The target was a surface-adhesin protein E-like domain-containing protein from Pseudomonadota. Its site was a face of beta strands and adjoining loops, where hydrophobic and aromatic side chains lay among charged ones.

Target sequence: MLCAVVLCVAAAAGGQPAAADGWFTLTGDRAETSKNLIEILPEPIGVDQRVLLDLRVSRDRERTSFRGQKYRSYYAKAVVDCTARRAWYLHLSYYAQPHWAGNVIAKEEYKEGEAEVRFKDMASEWSQRMVSAACKVRKLSG

The binder was a nanobody of 114 residues, with the starting sequence: QVQLVESGGGLVQVGGSLRLSCVVSGSDFDNSTAGWYRQAPGKRREMVADIFVLGGTYYAGSVKGRFTISRDNAKKTSYLQMNNVKPEDTGVYYCRLTFPGSYWGQGTQVTVSS

A model of the two together, with the target as the first chain:
């Protein structure tokens, strides 16, 4: 578990390219729909101590959203506060199937401070690893 | 094939106004985040504004209160209304579309004359 986490952080920090579609896998396996998958676009562009992050998540089983929507995967826009090391959802588009298959079944939008990015029932450090990856990508962009 | 075409750039006097447009083709614009970014010579590209699918917005602190992002889904177009422009707003302005991929326009020059 610690070794996998260290390898993921090292891979993100090592300047490795994003996958062909531009998404960088933080954890999980694109070939596996039965496991958790977290991906980010490595878009480094921000202002101040904030990064706007494109995030997509596929869960290992059906989950329930902040507003009671059942889902299996989602796309989101989040703001990462690199000083406070917290991230907040701004927009979510939910899917009934893993890996964003099919149609969007629900959408939710929030203000910064309302819906914190946490990956419930995953190792508790994954949200902090996402923050670290986002803030390092911002620093590495030329 | 996704194409983003910016227009509306040009020369504008300090304190003036300018409206940028970005017409999108080849994508599901209605379900995408639309954004505007800018780059001044010798500086990194910076975020200016995003508008989300349900109309929520997020602005860089340096433009909040002066710039307004909007979208027209029927026209597949996003807009950046730039009011009370400052010399610091000079740069190449790029529209961006995200989800499922990340797509950029070729940019339009905005020059603020003192």
């Amino acid at each position: 578990m610690l070794c996998a986490v260290v390898l993921c952080v090292a891979a993100a920090a090592g300047g490795q390219p994003a996958a062909a579609d531009g998404w960088f896998t933080l954890t999980g396996d694109r070939a596996e729909t039965s496991k958790n998958l977290i991906e980010i676009l490595p878009e480094p562009i921000g202002v101040d101590q904030r990064v706007l992050l494109d995030l997509r998540v596929s869960r290992d089983r059906e989950r329930t959203s902040f507003r009671g929507q059942k889902y299996r995967s989602y796309y989101a826009k989040a703001v990462v506060d690199c000083t406070a090391r917290r991230a907040w959802y701004l927009h979510l588009s939910y899917y009934a199937q893993p890996h964003w298959a099919g149609n969007v079944i629900a959408k939710e939008e929030y203000k910064e401070g309302e819906a914190e990015v946490r990956f419930k029932d995953m190792a508790s450090e994954w949200s902090q690893r996402m923050v670290s990856a986002a803030c390092k990508v911002r620093k590495l962009s030329g | 094939q996704v194409q983003l075409v910016e227009s509306g750039g040009g020369l504008v006097q300090v304190g003036g106004s300018l409206r940028l447009s970005c017409v999108v083709s080849g994508s599901d614009f209605d379900n995408s985040t639309a954004g505007w970014y800018r780059q001044a010579p010798g500086k990194r590209r910076e975020m200016v504004a995003d508008i989300f699918v349900l109309g929520g917005t997020y602005y860089a602190g340096s433009v909040k209160g002066r710039f307004t992002i909007s979208r027209d889904n029927a026209k597949k177009t996003s807009y950046l209304q730039m009011n009370n422009v400052k010399p610091e707003d000079t740069g190449v302005y790029y529209c961006r579309l995200t989800f499922p991929g990340s797509y950029w326009g070729q940019g339009t020059q905005v020059t603020v004359s003192s």

Residues are numbered sequentially along each chain, without an antibody numbering scheme. All structures and effects on binding were computed predictions, and none was measured. Each variant carried one mutation in the binder and was compared with the parent, the best design up to that point.

Y58Q replaced a CDR2 tyrosine that packed against the target's Leu52, Val79 and Leu90 and hydrogen-bonded to Glu112. Predicted affinity fell sharply. Glutamine only grazed the two leucines, and the binder shifted, losing a backbone hydrogen bond to the target's Glu109. The ring had probably steadied the pose by covering this hydrophobic patch.

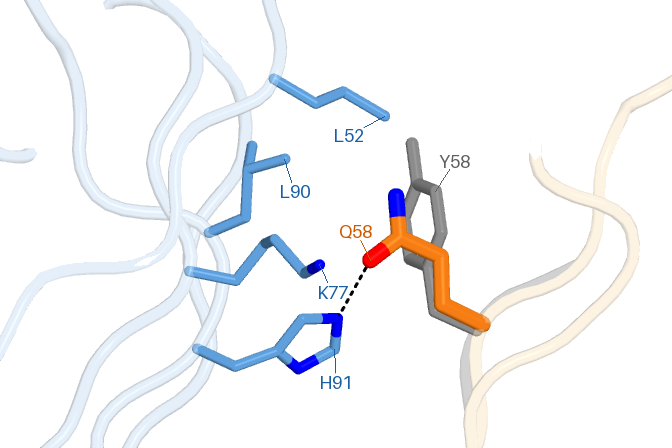
Y58Q near the target's Leu52, Lys77, Leu90 and His91, with the old binder laid onto the new pose, the old side chain gray, the new one orange and target residues blue. The close-ups each come from a single predicted structure, whose polar contacts are dashed; only those that persist from model to model count as bonds in the text.

G56S added a side chain to a CDR2 glycine whose backbone hydrogen-bonded to the target's Glu109. Relative to the parent, it was predicted to be neutral. Serine kept that bond, added another and packed against the glutamate. The gain may have been offset by the cost of taking polar groups out of water.

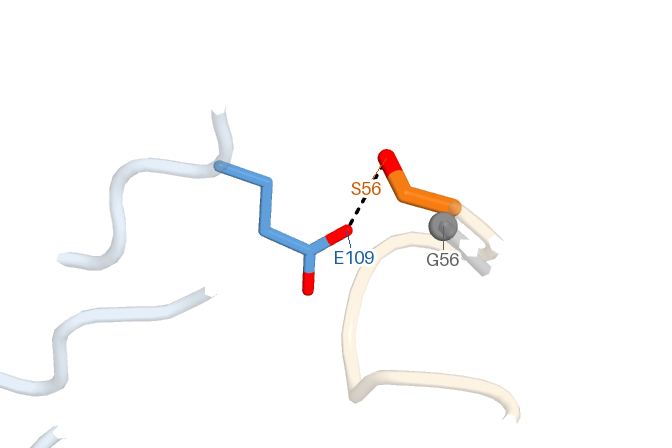
G56S beside the target's Glu109.

L54F enlarged a CDR2 leucine that lay along the target's Lys107, Glu108 and Glu109, with a backbone hydrogen bond to Glu109. In the model, this seemed to hurt binding badly. Phenylalanine touched only Lys107, and the binder's Val53 lost its contacts with His91 and Glu109. The rigid ring probably kept the loop from lying close to the strand.

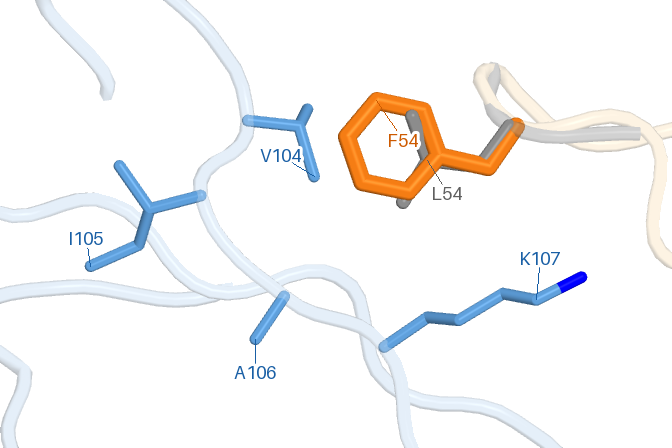
L54F with the target's Val104, Ile105, Ala106 and Lys107, the old binder laid onto the new pose.

V53T changed the neighboring valine, which packed against the target's His91 and Lys107 and made a backbone hydrogen bond to Glu109. The computed outcome was flat. Threonine kept all three contacts, presumably because its shape is so close to valine's.

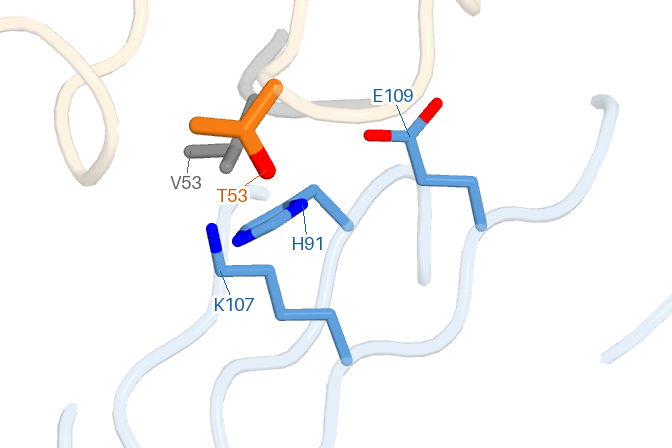
V53T with the target's His91, Lys107 and Glu109.

V53P put proline in place of the same valine, with its packing and backbone bond. This was predicted to benefit binding, and the variant became the parent. Proline still packed against the target's His91 and Lys107, while the binder's Asn31 gained contact with Val104. The bond to Glu109 disappeared, as expected for a residue without a backbone NH. Stiffening CDR2 in a suitable shape may have more than repaid that loss.

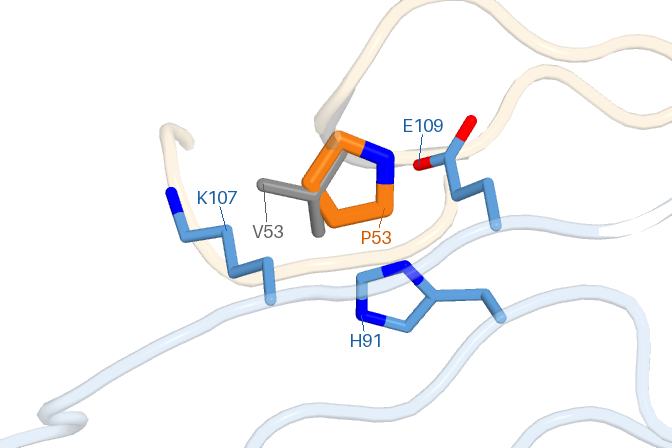
V53P with the target's His91, Lys107 and Glu109.

T98S trimmed a CDR3 threonine that hydrogen-bonded to the target's Asp54 and Tyr75 and packed against Asp54. The modelled interface was about as good as the parent's. Serine bonded to the target's Lys77 instead, suggesting that a small hydroxyl side chain had a choice of partners here.

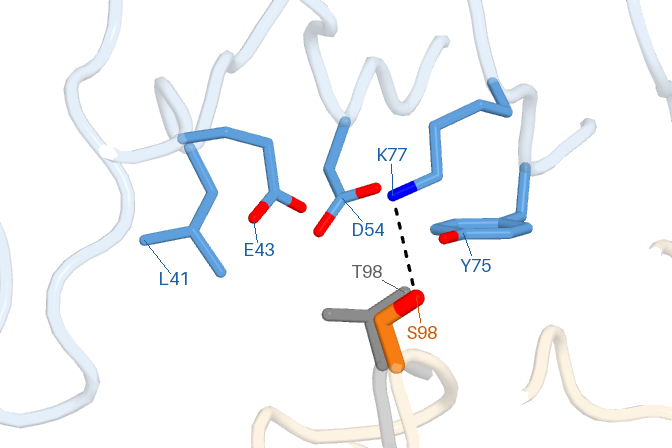
T98S among the target's Leu41, Glu43, Asp54, Tyr75 and Lys77.

F52Q removed a CDR2 ring that rested on the target's Lys77, Leu90 and His91. With this mutation, affinity was expected to drop steeply. No reliable pose emerged, so the new contacts could not be read. The ring had probably been an anchor that a flexible amide could not replace.

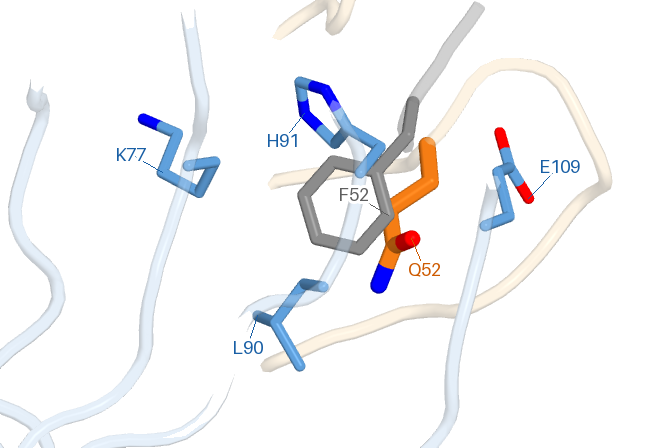
F52Q with the target's Lys77, Leu90, His91 and Glu109.

Y58E introduced a charge where the binder's tyrosine covered the target's Leu52, Val79 and Leu90. The prediction marked it as detrimental. Glutamate formed a salt bridge with the target's Arg50 and still packed against both leucines, but it lost Val79. The ion pair apparently did not make up for the ring.

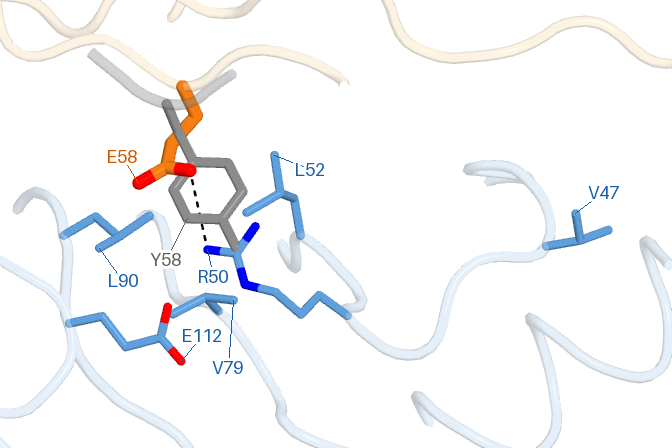
Y58E with the target's Val47, Arg50, Leu52, Val79, Leu90 and Glu112.

P53D replaced the binder's proline, which packed against the target's His91 and Lys107. This seemed to weaken predicted binding. Aspartate kept the packing, formed a salt bridge with Lys107 and restored the backbone bond to Glu109, but its charge also sat near that glutamate. Repulsion and a looser loop may have outweighed the new bonds.

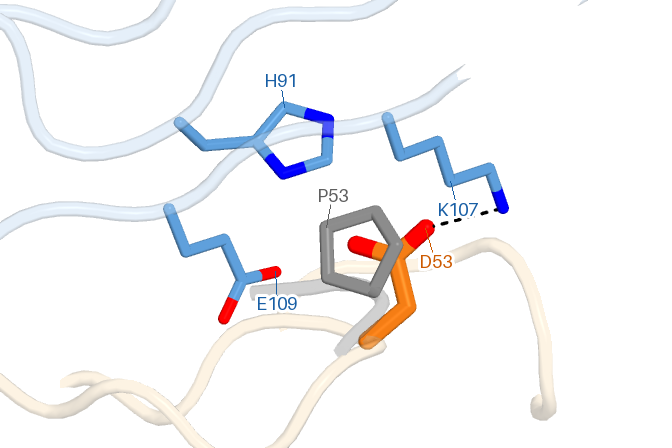
P53D with the target's His91, Lys107 and Glu109.

Y58D put a shorter acid in place of the tyrosine lying over the target's Leu52, Val79 and Leu90. The computed outcome was strongly negative. Aspartate paired with the target's Arg50 but made none of the hydrophobic contacts. Of the three replacements here, glutamate kept the most packing and suffered least, which suggested that covering the patch mattered most.

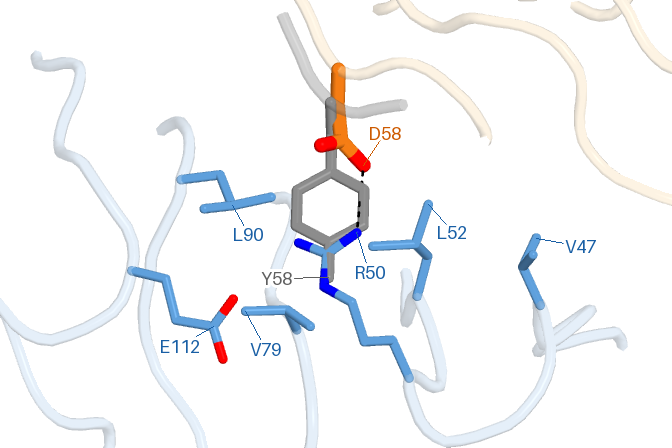
Y58D with the target's Val47, Arg50, Leu52, Val79, Leu90 and Glu112.

F99L changed a CDR3 phenylalanine that packed against the target's Tyr75 and Tyr95. For predicted binding, it was inconsequential. Leucine settled against the target's Trp23, Asp54, Tyr75, Ala76 and Lys77, while the binder's Thr98 lost its contacts with Asp54 and Tyr75. The loop appeared to trade one arrangement for a comparable one.

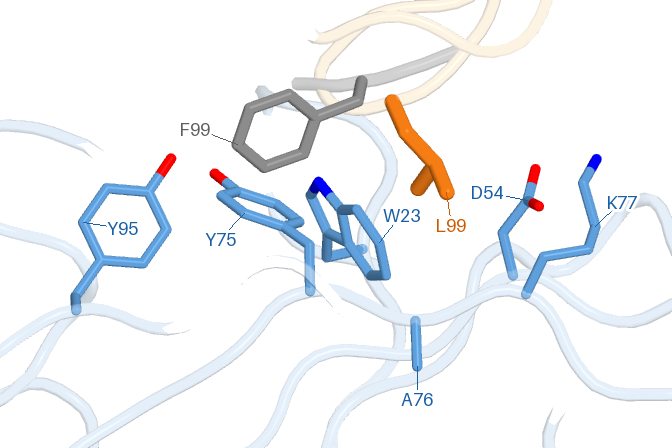
F99L among the target's Trp23, Asp54, Tyr75, Ala76, Lys77 and Tyr95.

D50F replaced a CDR2 aspartate that formed a salt bridge with the target's Lys77. The modelled interface was worse than the parent's. Phenylalanine packed against Leu52 and Lys77, but the bridge was gone, as were hydrogen bonds from CDR3 to the target's Asp54 and Trp23. The bulky ring may have disturbed that neighboring loop.

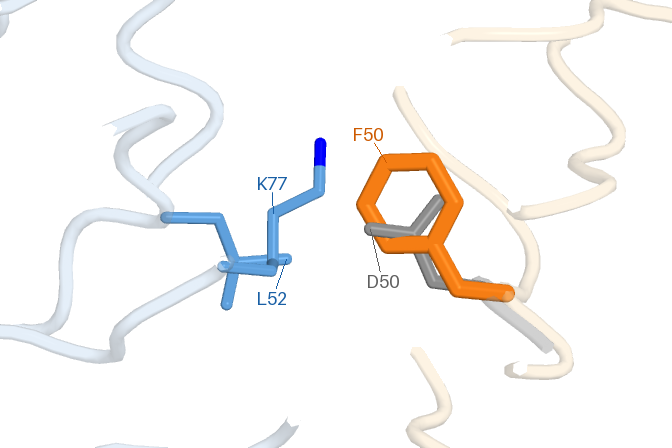
D50F with the target's Leu52 and Lys77.

P100H changed a CDR3 proline whose only contact was a backbone hydrogen bond to the target's Trp23. Predicted affinity rose sharply, and this variant became the parent. Histidine kept the bond, added hydrogen bonds to the target's Arg56 and Tyr95, and packed against its Tyr75 and Trp100. A ring that is both aromatic and polar seemed well suited to these neighbors. The gain came even though the binder's Asp50 lost its salt bridge, so that pair was apparently dispensable.

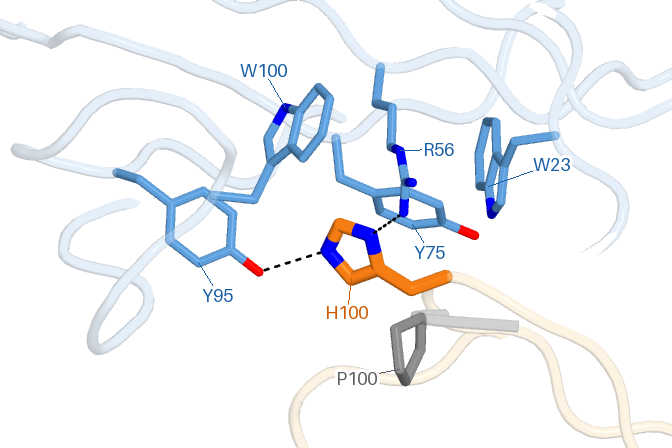
P100H among the target's Trp23, Arg56, Tyr75, Tyr95 and Trp100.

F52N replaced the binder's phenylalanine, which in this parent packed against the target's Lys77, Leu90, His91 and Glu109. It was predicted to be detrimental. Asparagine touched His91 and hydrogen-bonded to Glu109, but the binder's Leu54 and Gly55 lost their backbone bonds to that glutamate. The ring probably both covered the target surface and positioned the rest of CDR2.

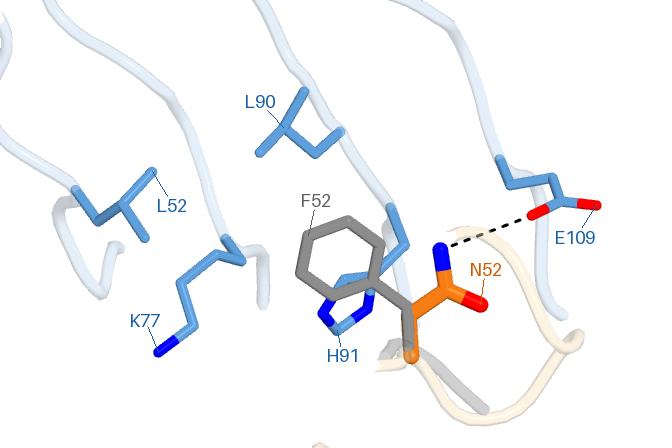
F52N with the target's Leu52, Lys77, Leu90, His91 and Glu109.

D30S changed a CDR1 aspartate whose backbone hydrogen-bonded to the target's Lys107. In the model, it seemed not to matter. Serine kept the same bond, which presumably did not depend on the side chain.

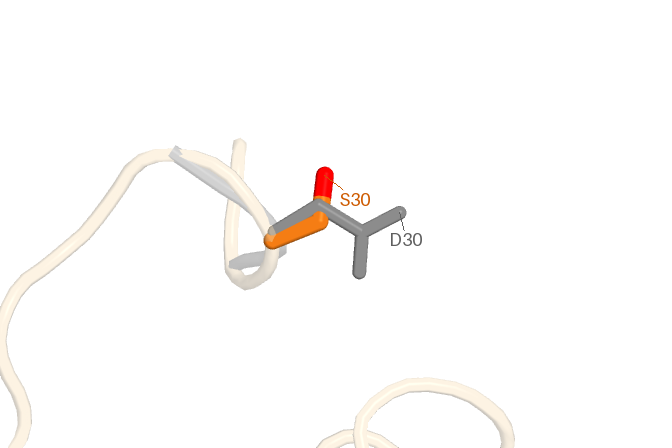
D30S, with no target residue close enough to be drawn.

F99L was tried again on the parent carrying His100, in which the binder's Phe99 packed against the target's Tyr75 and Val104. The computed outcome was negative. Leucine touched only Tyr75, and the binder's Asp30 lost its bond to Lys107. With histidine next door, leucine may no longer have been free to find its earlier alternative contacts. A mutation tolerated in one parent need not be tolerated in another.

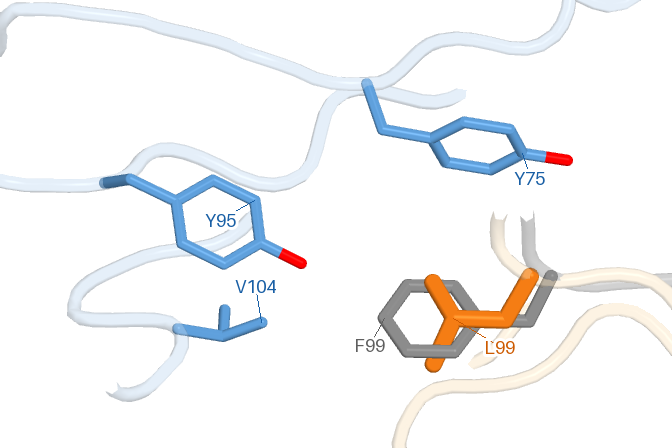
F99L with the target's Tyr75, Tyr95 and Val104.

H100V replaced the binder's histidine, which hydrogen-bonded to the target's Trp23, Arg56 and Tyr95 and packed against Tyr75 and Trp100. This was predicted to harm binding. Valine made only a glancing contact with Trp23, probably because it had neither the reach nor the polar atoms to engage the others.

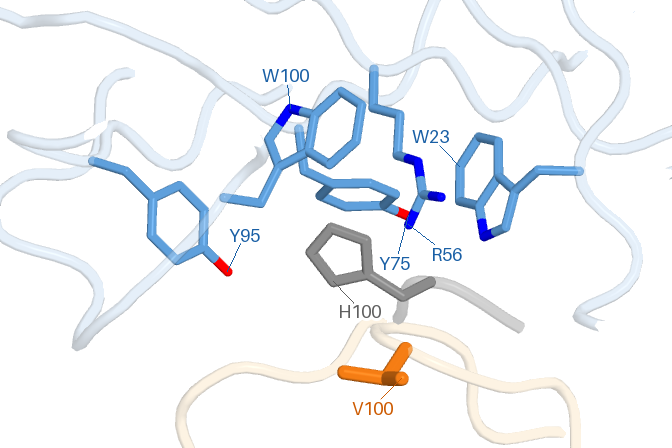
H100V among the target's Trp23, Arg56, Tyr75, Tyr95 and Trp100.

The best design overall carried V53P and P100H. Its interface was modelled with confidence, and its predicted binding was far better than that of the starting nanobody.

Final sequence: QVQLVESGGGLVQVGGSLRLSCVVSGSDFDNSTAGWYRQAPGKRREMVADIFPLGGTYYAGSVKGRFTISRDNAKKTSYLQMNNVKPEDTGVYYCRLTFHGSYWGQGTQVTVSS

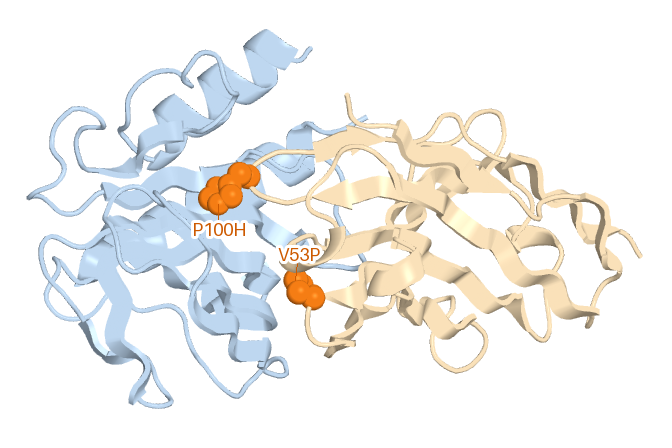
The final complex, with the target pale blue, the binder pale orange and the side chains that differ from the start shown as orange spheres.

The predictions favored two aromatic anchors in the binder's CDR2: Phe52 on the target's Lys77, Leu90 and His91, and Tyr58 over its Leu52, Val79 and Leu90. Between them, a compact, rigid Pro53 and a flexible aliphatic Leu54 appeared to keep the backbone close to the target's Glu109. In CDR3, they favored histidine at position 100, packing and hydrogen-bonding among the target's aromatic residues and Arg56, with Phe99 retained beside it. Binder positions 30, 56 and 98 accepted serine without predicted gain.

The changes to avoid were amides in place of either anchor, acids at 53 or 58, phenylalanine at 50 or 54, and small nonpolar side chains at 100. In these models, a new salt bridge never made up for lost hydrophobic cover or a less suitable loop.